A methionine on a strand of the target sits in the middle of this binding site, with nonpolar residues along the strand and charged ones on the helices nearby. The target is a cytotoxic translational repressor of a toxin-antitoxin stability system from Desulfitobacterium, and the binder is an 82-residue minibinder. All structures and changes in binding here are computed, not measured.

Target sequence: MNEFQKEGECVYLVLMTKTADRELNKLPSDIRHKIESSILGLKTWQGNIIKLSGTKNEYRLREGKYRVLFILENGTLYIAGIDDRKDVYRKRG

Starting binder: SFERIPMILSGKNPKDMVEELKARLRERFSDEEVETILRGFAAAAAVSPGEDFSAVMEKNGRPVMISAGSDIAEAVKERANQ

Co-folded model of the target and the binder:
Amino acid sequence: MNEFQKEGECVYLVLMTKTADRELNKLPSDIRHKIESSILGLKTWQGNIIKLSGTKNEYRLREGKYRVLFILENGTLYIAGIDDRKDVYRKRG
Amino acid sequence: SFERIPMILSGKNPKDMVEELKARLRERFSDEEVETILRGFAAAAAVSPGEDFSAVMEKNGRPVMISAGSDIAEAVKERANQ
Repeated sequence: MNEFQKEGECVYLVLMTKTADRELNKLPSDIRHKIESSILGLKTWQGNIIKLSGTKNEYRLREGKYRVLFILENGTLYIAGIDDRKDVYRKRG
Repeated sequence: SFERIPMILSGKNPKDMVEELKARLRERFSDEEVETILRGFAAAAAVSPGEDFSAVMEKNGRPVMISAGSDIAEAVKERANQ
């Protein structure tokens, strides 16, 4: 009973760090709206969610080429940042 | 885009701050939603003391962010531990 309710009935609280919010606000409007919608979908565990191997509770939500980094703790999802995979590759030139 | 609602409270102690926060939130959210937000702020204060967080909620099909400073989250945490 305690940790299940996963059949689409579980509703999570989503918290945004200030850093994640700033990163979100820097994105172009169309992309920003898509990511915002994907973040809302996390309240019911919707979307392309990937748990990071070797971590207790770290996850990523993929939206196109972007990844929303979040941590699940006690029924709450903490949005820690928004990564653009292109930015990693751009650093190498 | 998220509608951002900053919580600016006039209470001077944890009890007054939390009661004011609840009153402000109930202008927009159900009692259940308010309790969920409070629980989240308390948890955030415990996990990352001193950091600001915003609760992501939905109202009328639109995302809304409730922003509270770390002092408010800490006050919520203290009241929850009574």

That methionine is M16. The binder's second strand pairs with the target's strand through backbone hydrogen bonds, S54 to target M16 and V56 to target V14. Binder F53 rests on target T17 and Y78, while binder R4 and D52 form salt bridges with target D21 and K18, respectively. Each design is built on and compared with the reference, the best design so far, initially this starting binder.

For F53Q/A55M/V56M, the predicted binding verdict is strongly unfavorable. The swaps remove the ring lying on target T17 and Y78 and put long, flexible side chains on the pairing strand. No reliable bound arrangement emerges, and the loss cannot be assigned to any one swap.

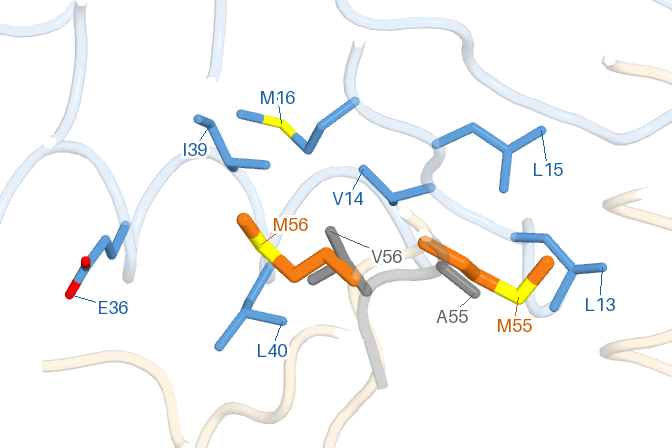
Binder swaps V56M and A55M near target V14, L15 and M16, with old side chains gray, new ones orange and target residues blue. Dashes in these pictures mark polar contacts in a single prediction; a bond that most other predictions lack is treated as absent in the text.

A55V alone has a favorable predicted effect on binding. The alanine on the second strand only grazes target V14 and L15, whereas valine settles against L15. A compact, branched side chain suits a strand and probably fills a small nonpolar gap. This design becomes the reference.

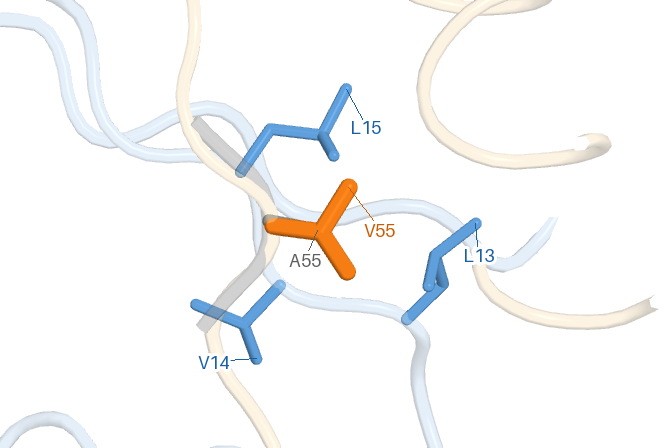
Binder swap A55V beside target L13, V14 and L15.

The E78R variant is expected to bind about as tightly as the reference. Neither side chain at this third-helix position keeps in contact with the target, which may explain why reversing the charge matters so little. Binder F2 gains contact with target L40, but the swap is not kept.

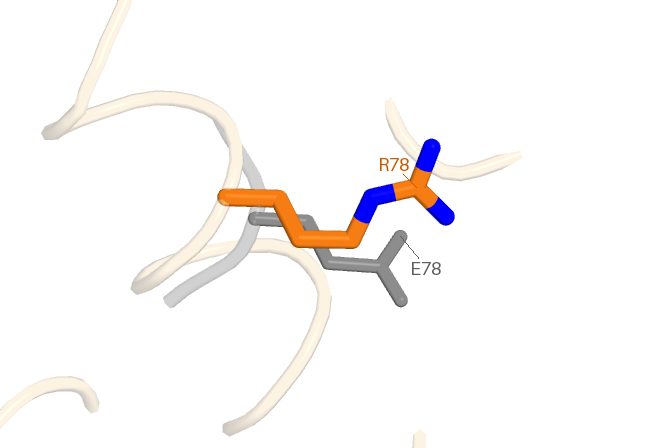
Binder swap E78R, with no target residue near enough to draw.

Looking at E51Q/F53L/E58Y, the computed verdict is strongly unfavorable. In the reference, binder E51 and E58 merely brush target T17 and L40, while F53 lies against target L15, T17 and Y78. The variant cannot be placed on the target with confidence. Losing the ring is a plausible cause, though it is not isolated.

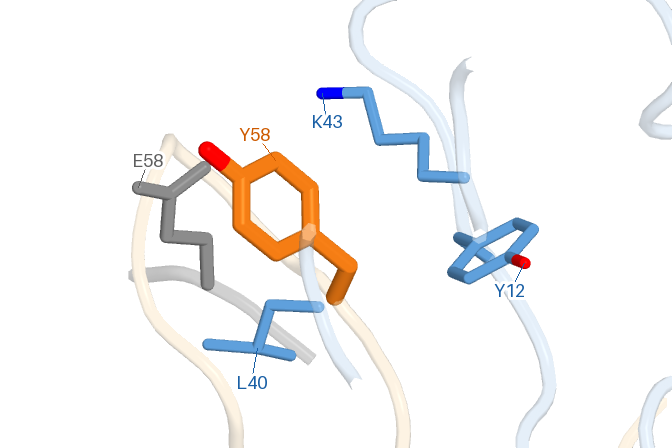
Binder swap E58Y near target Y12, L40 and K43.

The modelled effect of T36L is unfavorable for binding. On the binder's second helix, leucine turns a glancing touch on target L13 into real packing. That looks like a good nonpolar match, so the contacts do not explain the loss.

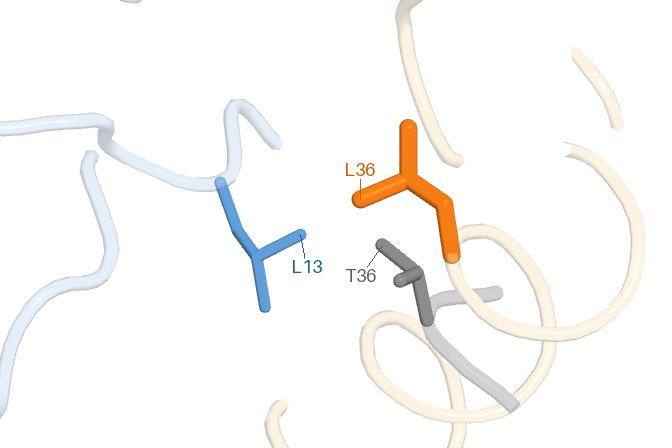
Binder swap T36L beside target L13.

The S1T/A43I/E58F variant is predicted to bind far less tightly than the reference. Beforehand, binder S1 has a backbone hydrogen bond to target H33, A43 sits lightly by target L15, T76 and Y78, and E58 skims target L40. All the replacements are bulkier, but without a dependable complex, crowding is only a guess.

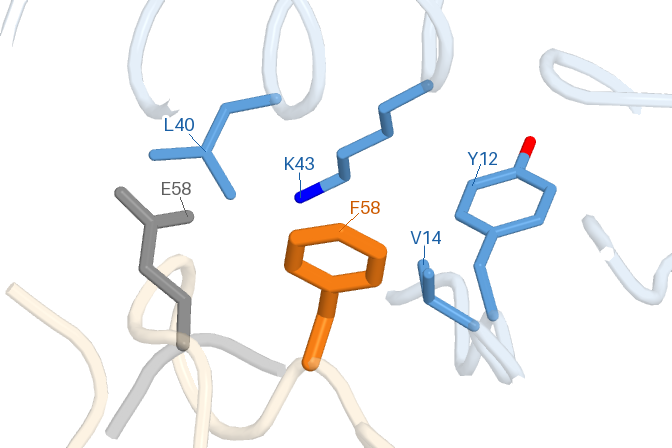
Binder swap E58F near target Y12, V14, L40 and K43.

For F2L, the predicted verdict is neutral. Leucine in the binder's N-terminal loop still leans on target E36, although the backbone hydrogen bond to that residue is gone. The aromatic ring seems dispensable here, but the reference keeps F2.

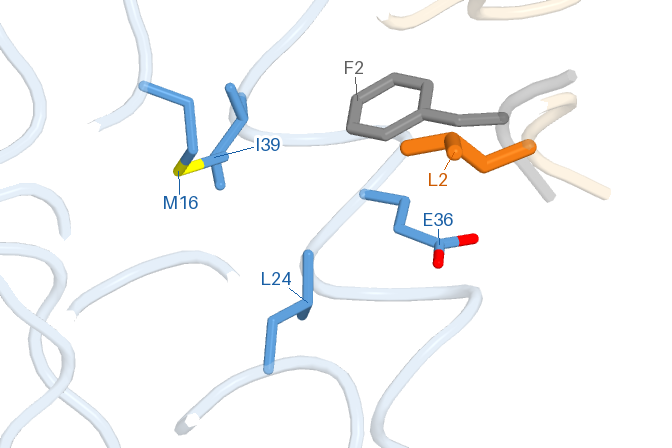
Binder swap F2L among target M16, L24, E36 and I39.

D52N/V55Y/M57L has a strongly unfavorable computed effect. Asparagine gives up the salt bridge to target K18, tyrosine spreads over target L13 as well as L15, and leucine stays as marginal to target L40 and K43 as methionine. Binder V56 gains a backbone hydrogen bond to target K43. Tyrosine may be too large for the paired strand, though the swaps are not separated.

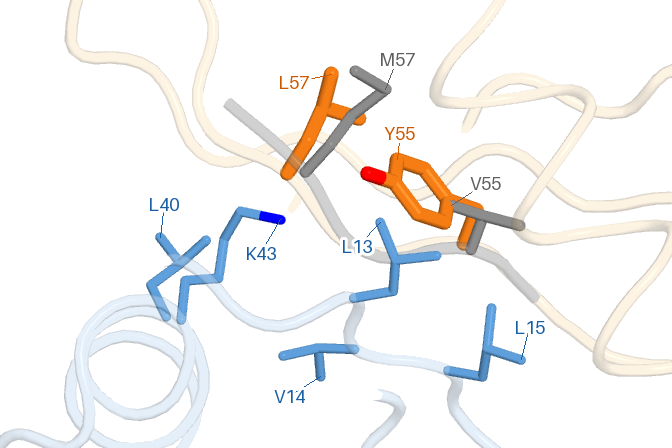
Binder swaps V55Y and M57L near target L13, L15, L40 and K43.

The A43V/F53I/S54K variant is expected to bind much less tightly than the reference. Valine meets target T76, and lysine keeps the strand pairing while adding packing and a salt bridge to target D21. However, isoleucine loses the ring's hold on target L15, T17 and Y78, and binder M65 leaves target M16. The new contacts, including others around the rim, apparently cannot offset these central losses.

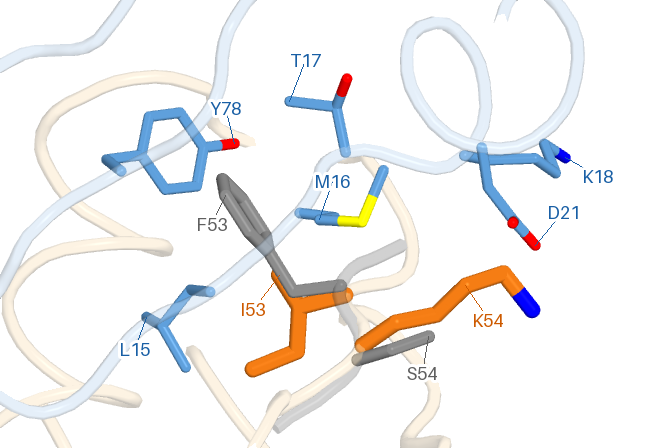
Binder swaps S54K and F53I near target M16, T17, D21 and Y78.

Looking at D52A, the modelled verdict is neutral, and the swap is not kept. Alanine in this binder loop drops the salt bridge to target K18 and hardly reaches M16 or K18. The charge pair seems to be worth little, which suggests that its loss is not the main problem in D52N/V55Y/M57L.

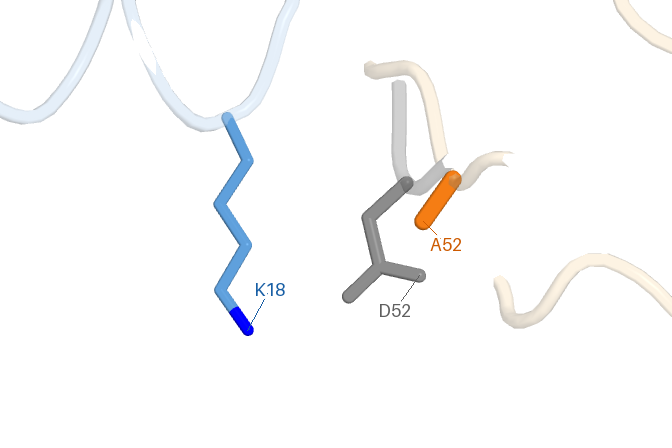
Binder swap D52A beside target K18.

The predicted effect of S54V is strongly unfavorable. Valine retains the backbone bond to target M16 and adds side-chain contact with M16 and D21, but neighboring binder F53 comes away from target T17 and Y78. As in the design containing S54K, more bulk here accompanies poorer packing next door, so serine may leave the strand room to seat properly.

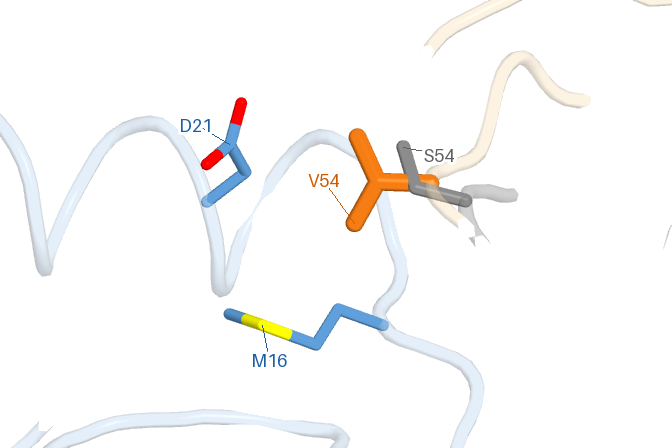
Binder swap S54V beside target M16 and D21.

The A44R variant is computed to bind less tightly than the reference. Like alanine, arginine on the second helix only skirts target L15 and Y78, although binder E51 gains contact with target T17. A long, charged side chain probably fits poorly beside this largely nonpolar patch.

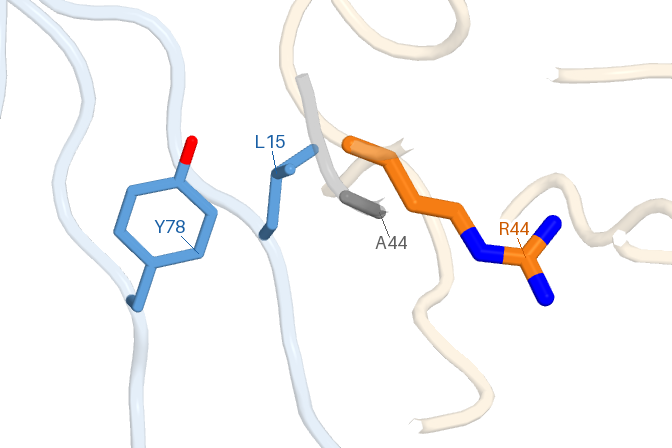
Binder swap A44R near target L15 and Y78.

For A44F, the predicted verdict is strongly unfavorable. The new ring reaches target L15, T17 and Y78, exactly the residues that binder F53 now loses. The rings appear to compete for one surface. Together with A44R, this argues for keeping binder position 44 small.

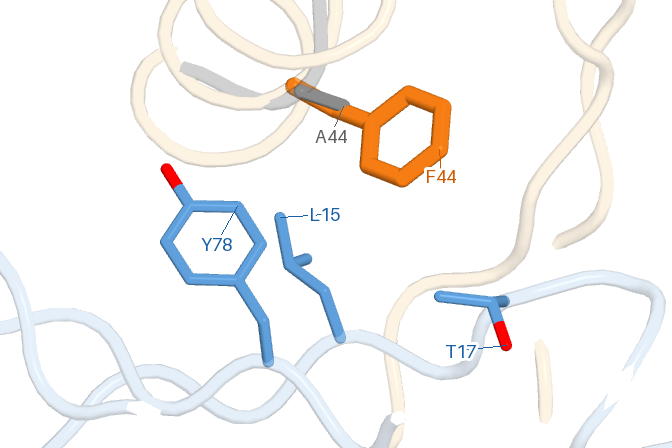
Binder swap A44F near target L15, T17 and Y78.

A73L has a favorable modelled effect on binding. Neither residue at this third-helix position makes lasting contact with the target, yet binder E51 now meets target T17 and binder F53 adds target M16. The benefit is presumably indirect, perhaps through firmer packing within the binder. The reference now carries A55V/A73L.

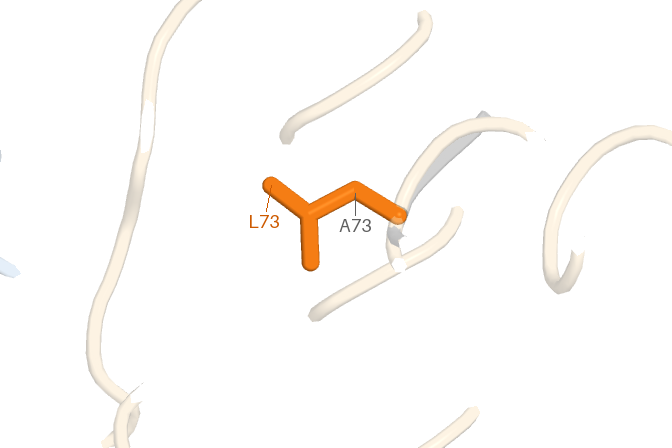
Binder swap A73L, with no target residue close enough to show.

The P63R variant is predicted to bind less tightly than this reference. On the third strand, arginine keeps proline's contact with target L40 and adds a hydrogen bond and packing with target S37. Meanwhile, binder R4 loses the salt bridge to target E36 that it makes in the reference. The added positive charge may disturb that pairing.

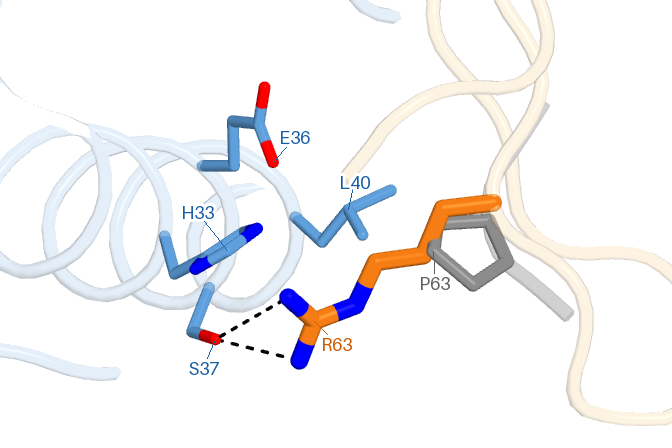
Binder swap P63R near target H33, E36, S37 and L40.

Looking at F2Y/D52Y/P63Y, the computed verdict is strongly unfavorable. Binder Y2 hydrogen-bonds to the backbone of target E36 and shares target L40 with binder Y63. Binder Y52 keeps the backbone bond and packing at target K18, without the salt bridge. Elsewhere, binder E51 loses target T17, and F53 loses target L15 and M16. The combined bulk may shift the central strand.

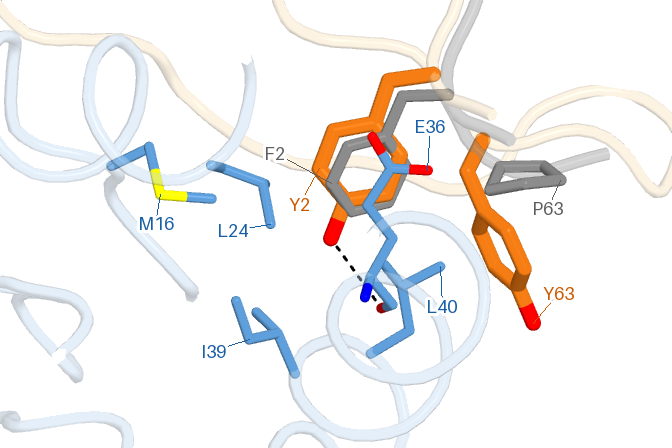
Binder swaps F2Y and P63Y near target L24, E36, I39 and L40.

R4Y/A43T/E58D has a strongly unfavorable predicted effect. Tyrosine on the first strand hydrogen-bonds to target D21 and N25 but cannot replace arginine's salt bridges to D21 and E36. Threonine and aspartate gain contact with target T76 and L40, respectively, while the binder's E51 and D52 loosen from target T17 and K18. Losing the positive charge between acidic residues is a likely contributor, though untested alone.

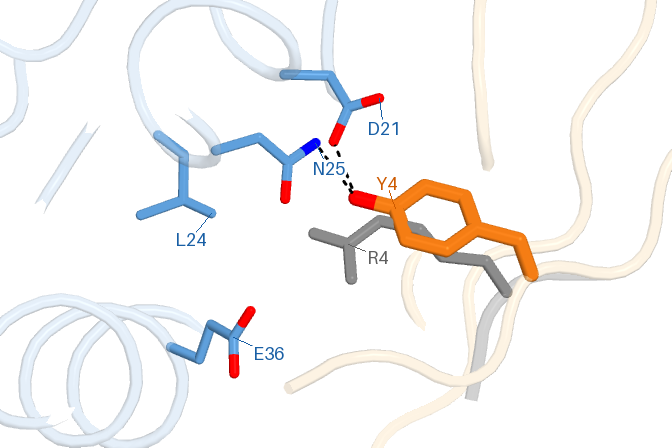
Binder swap R4Y among target D21, L24, N25 and E36.

The A43S/V47F/P63G variant is expected to bind more tightly than the reference, and replaces it. On the second helix, phenylalanine extends valine's contact with target Y78 to I71 and E73, and serine gains a backbone hydrogen bond to target Y78. Glycine largely releases target L40, and binder F53 loses target L15. The broader aromatic coverage could explain the gain, but no swap can be credited alone.

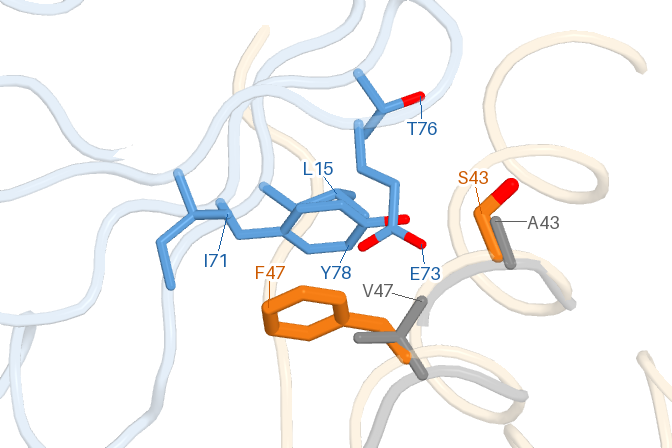
Binder swaps V47F and A43S near target I71, E73, T76 and Y78.

The best design overall is therefore A43S/V47F/A55V/P63G/A73L, predicted to bind far better than the start, with a confidently modelled interface.

Final binder: SFERIPMILSGKNPKDMVEELKARLRERFSDEEVETILRGFASAAAFSPGEDFSVVMEKNGRGVMISAGSDILEAVKERANQ

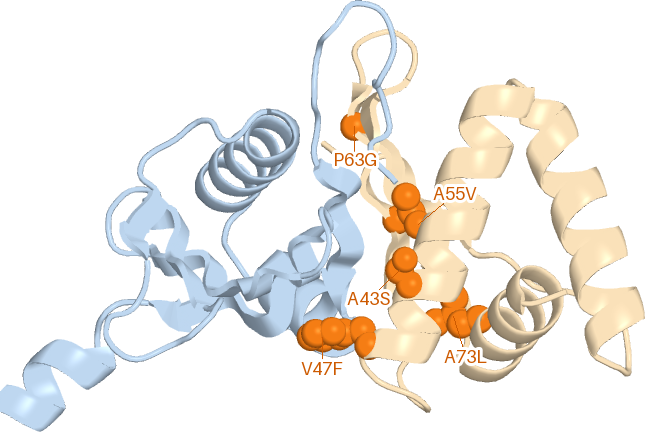
The whole final complex, with the target pale blue, the binder pale orange and side chains that differ from the start as orange spheres.

The predictions favor a binder whose backbone pairs with target V14, M16 and K18 through positions 56, 54 and 52. Along that stretch they favor a small serine at 54, valines at 55 and 56, and phenylalanine at 53 against target M16, T17 and Y78. Every design replacing F53 fares much worse, although each also carries other swaps. Binder M65 adds nonpolar cover for target M16.

On one flank, the predictions favor arginine at binder position 4, between target D21 and E36. On the other, they favor an aromatic side chain at 47 over target I71, E73 and Y78, supported only in combination with S43 and G63. Leucine at binder position 73 appears to help from outside the interface, while the ring at 2 and the charges at 52 and 78 look negotiable.

The swaps to avoid are larger side chains at binder positions 44 and 54, leucine at 36 and arginine at 63. Extra contact alone is a poor guide on this target: the predictions favor additions that leave binder F53 seated on target T17 and Y78, and binder R4 paired with its acidic partners.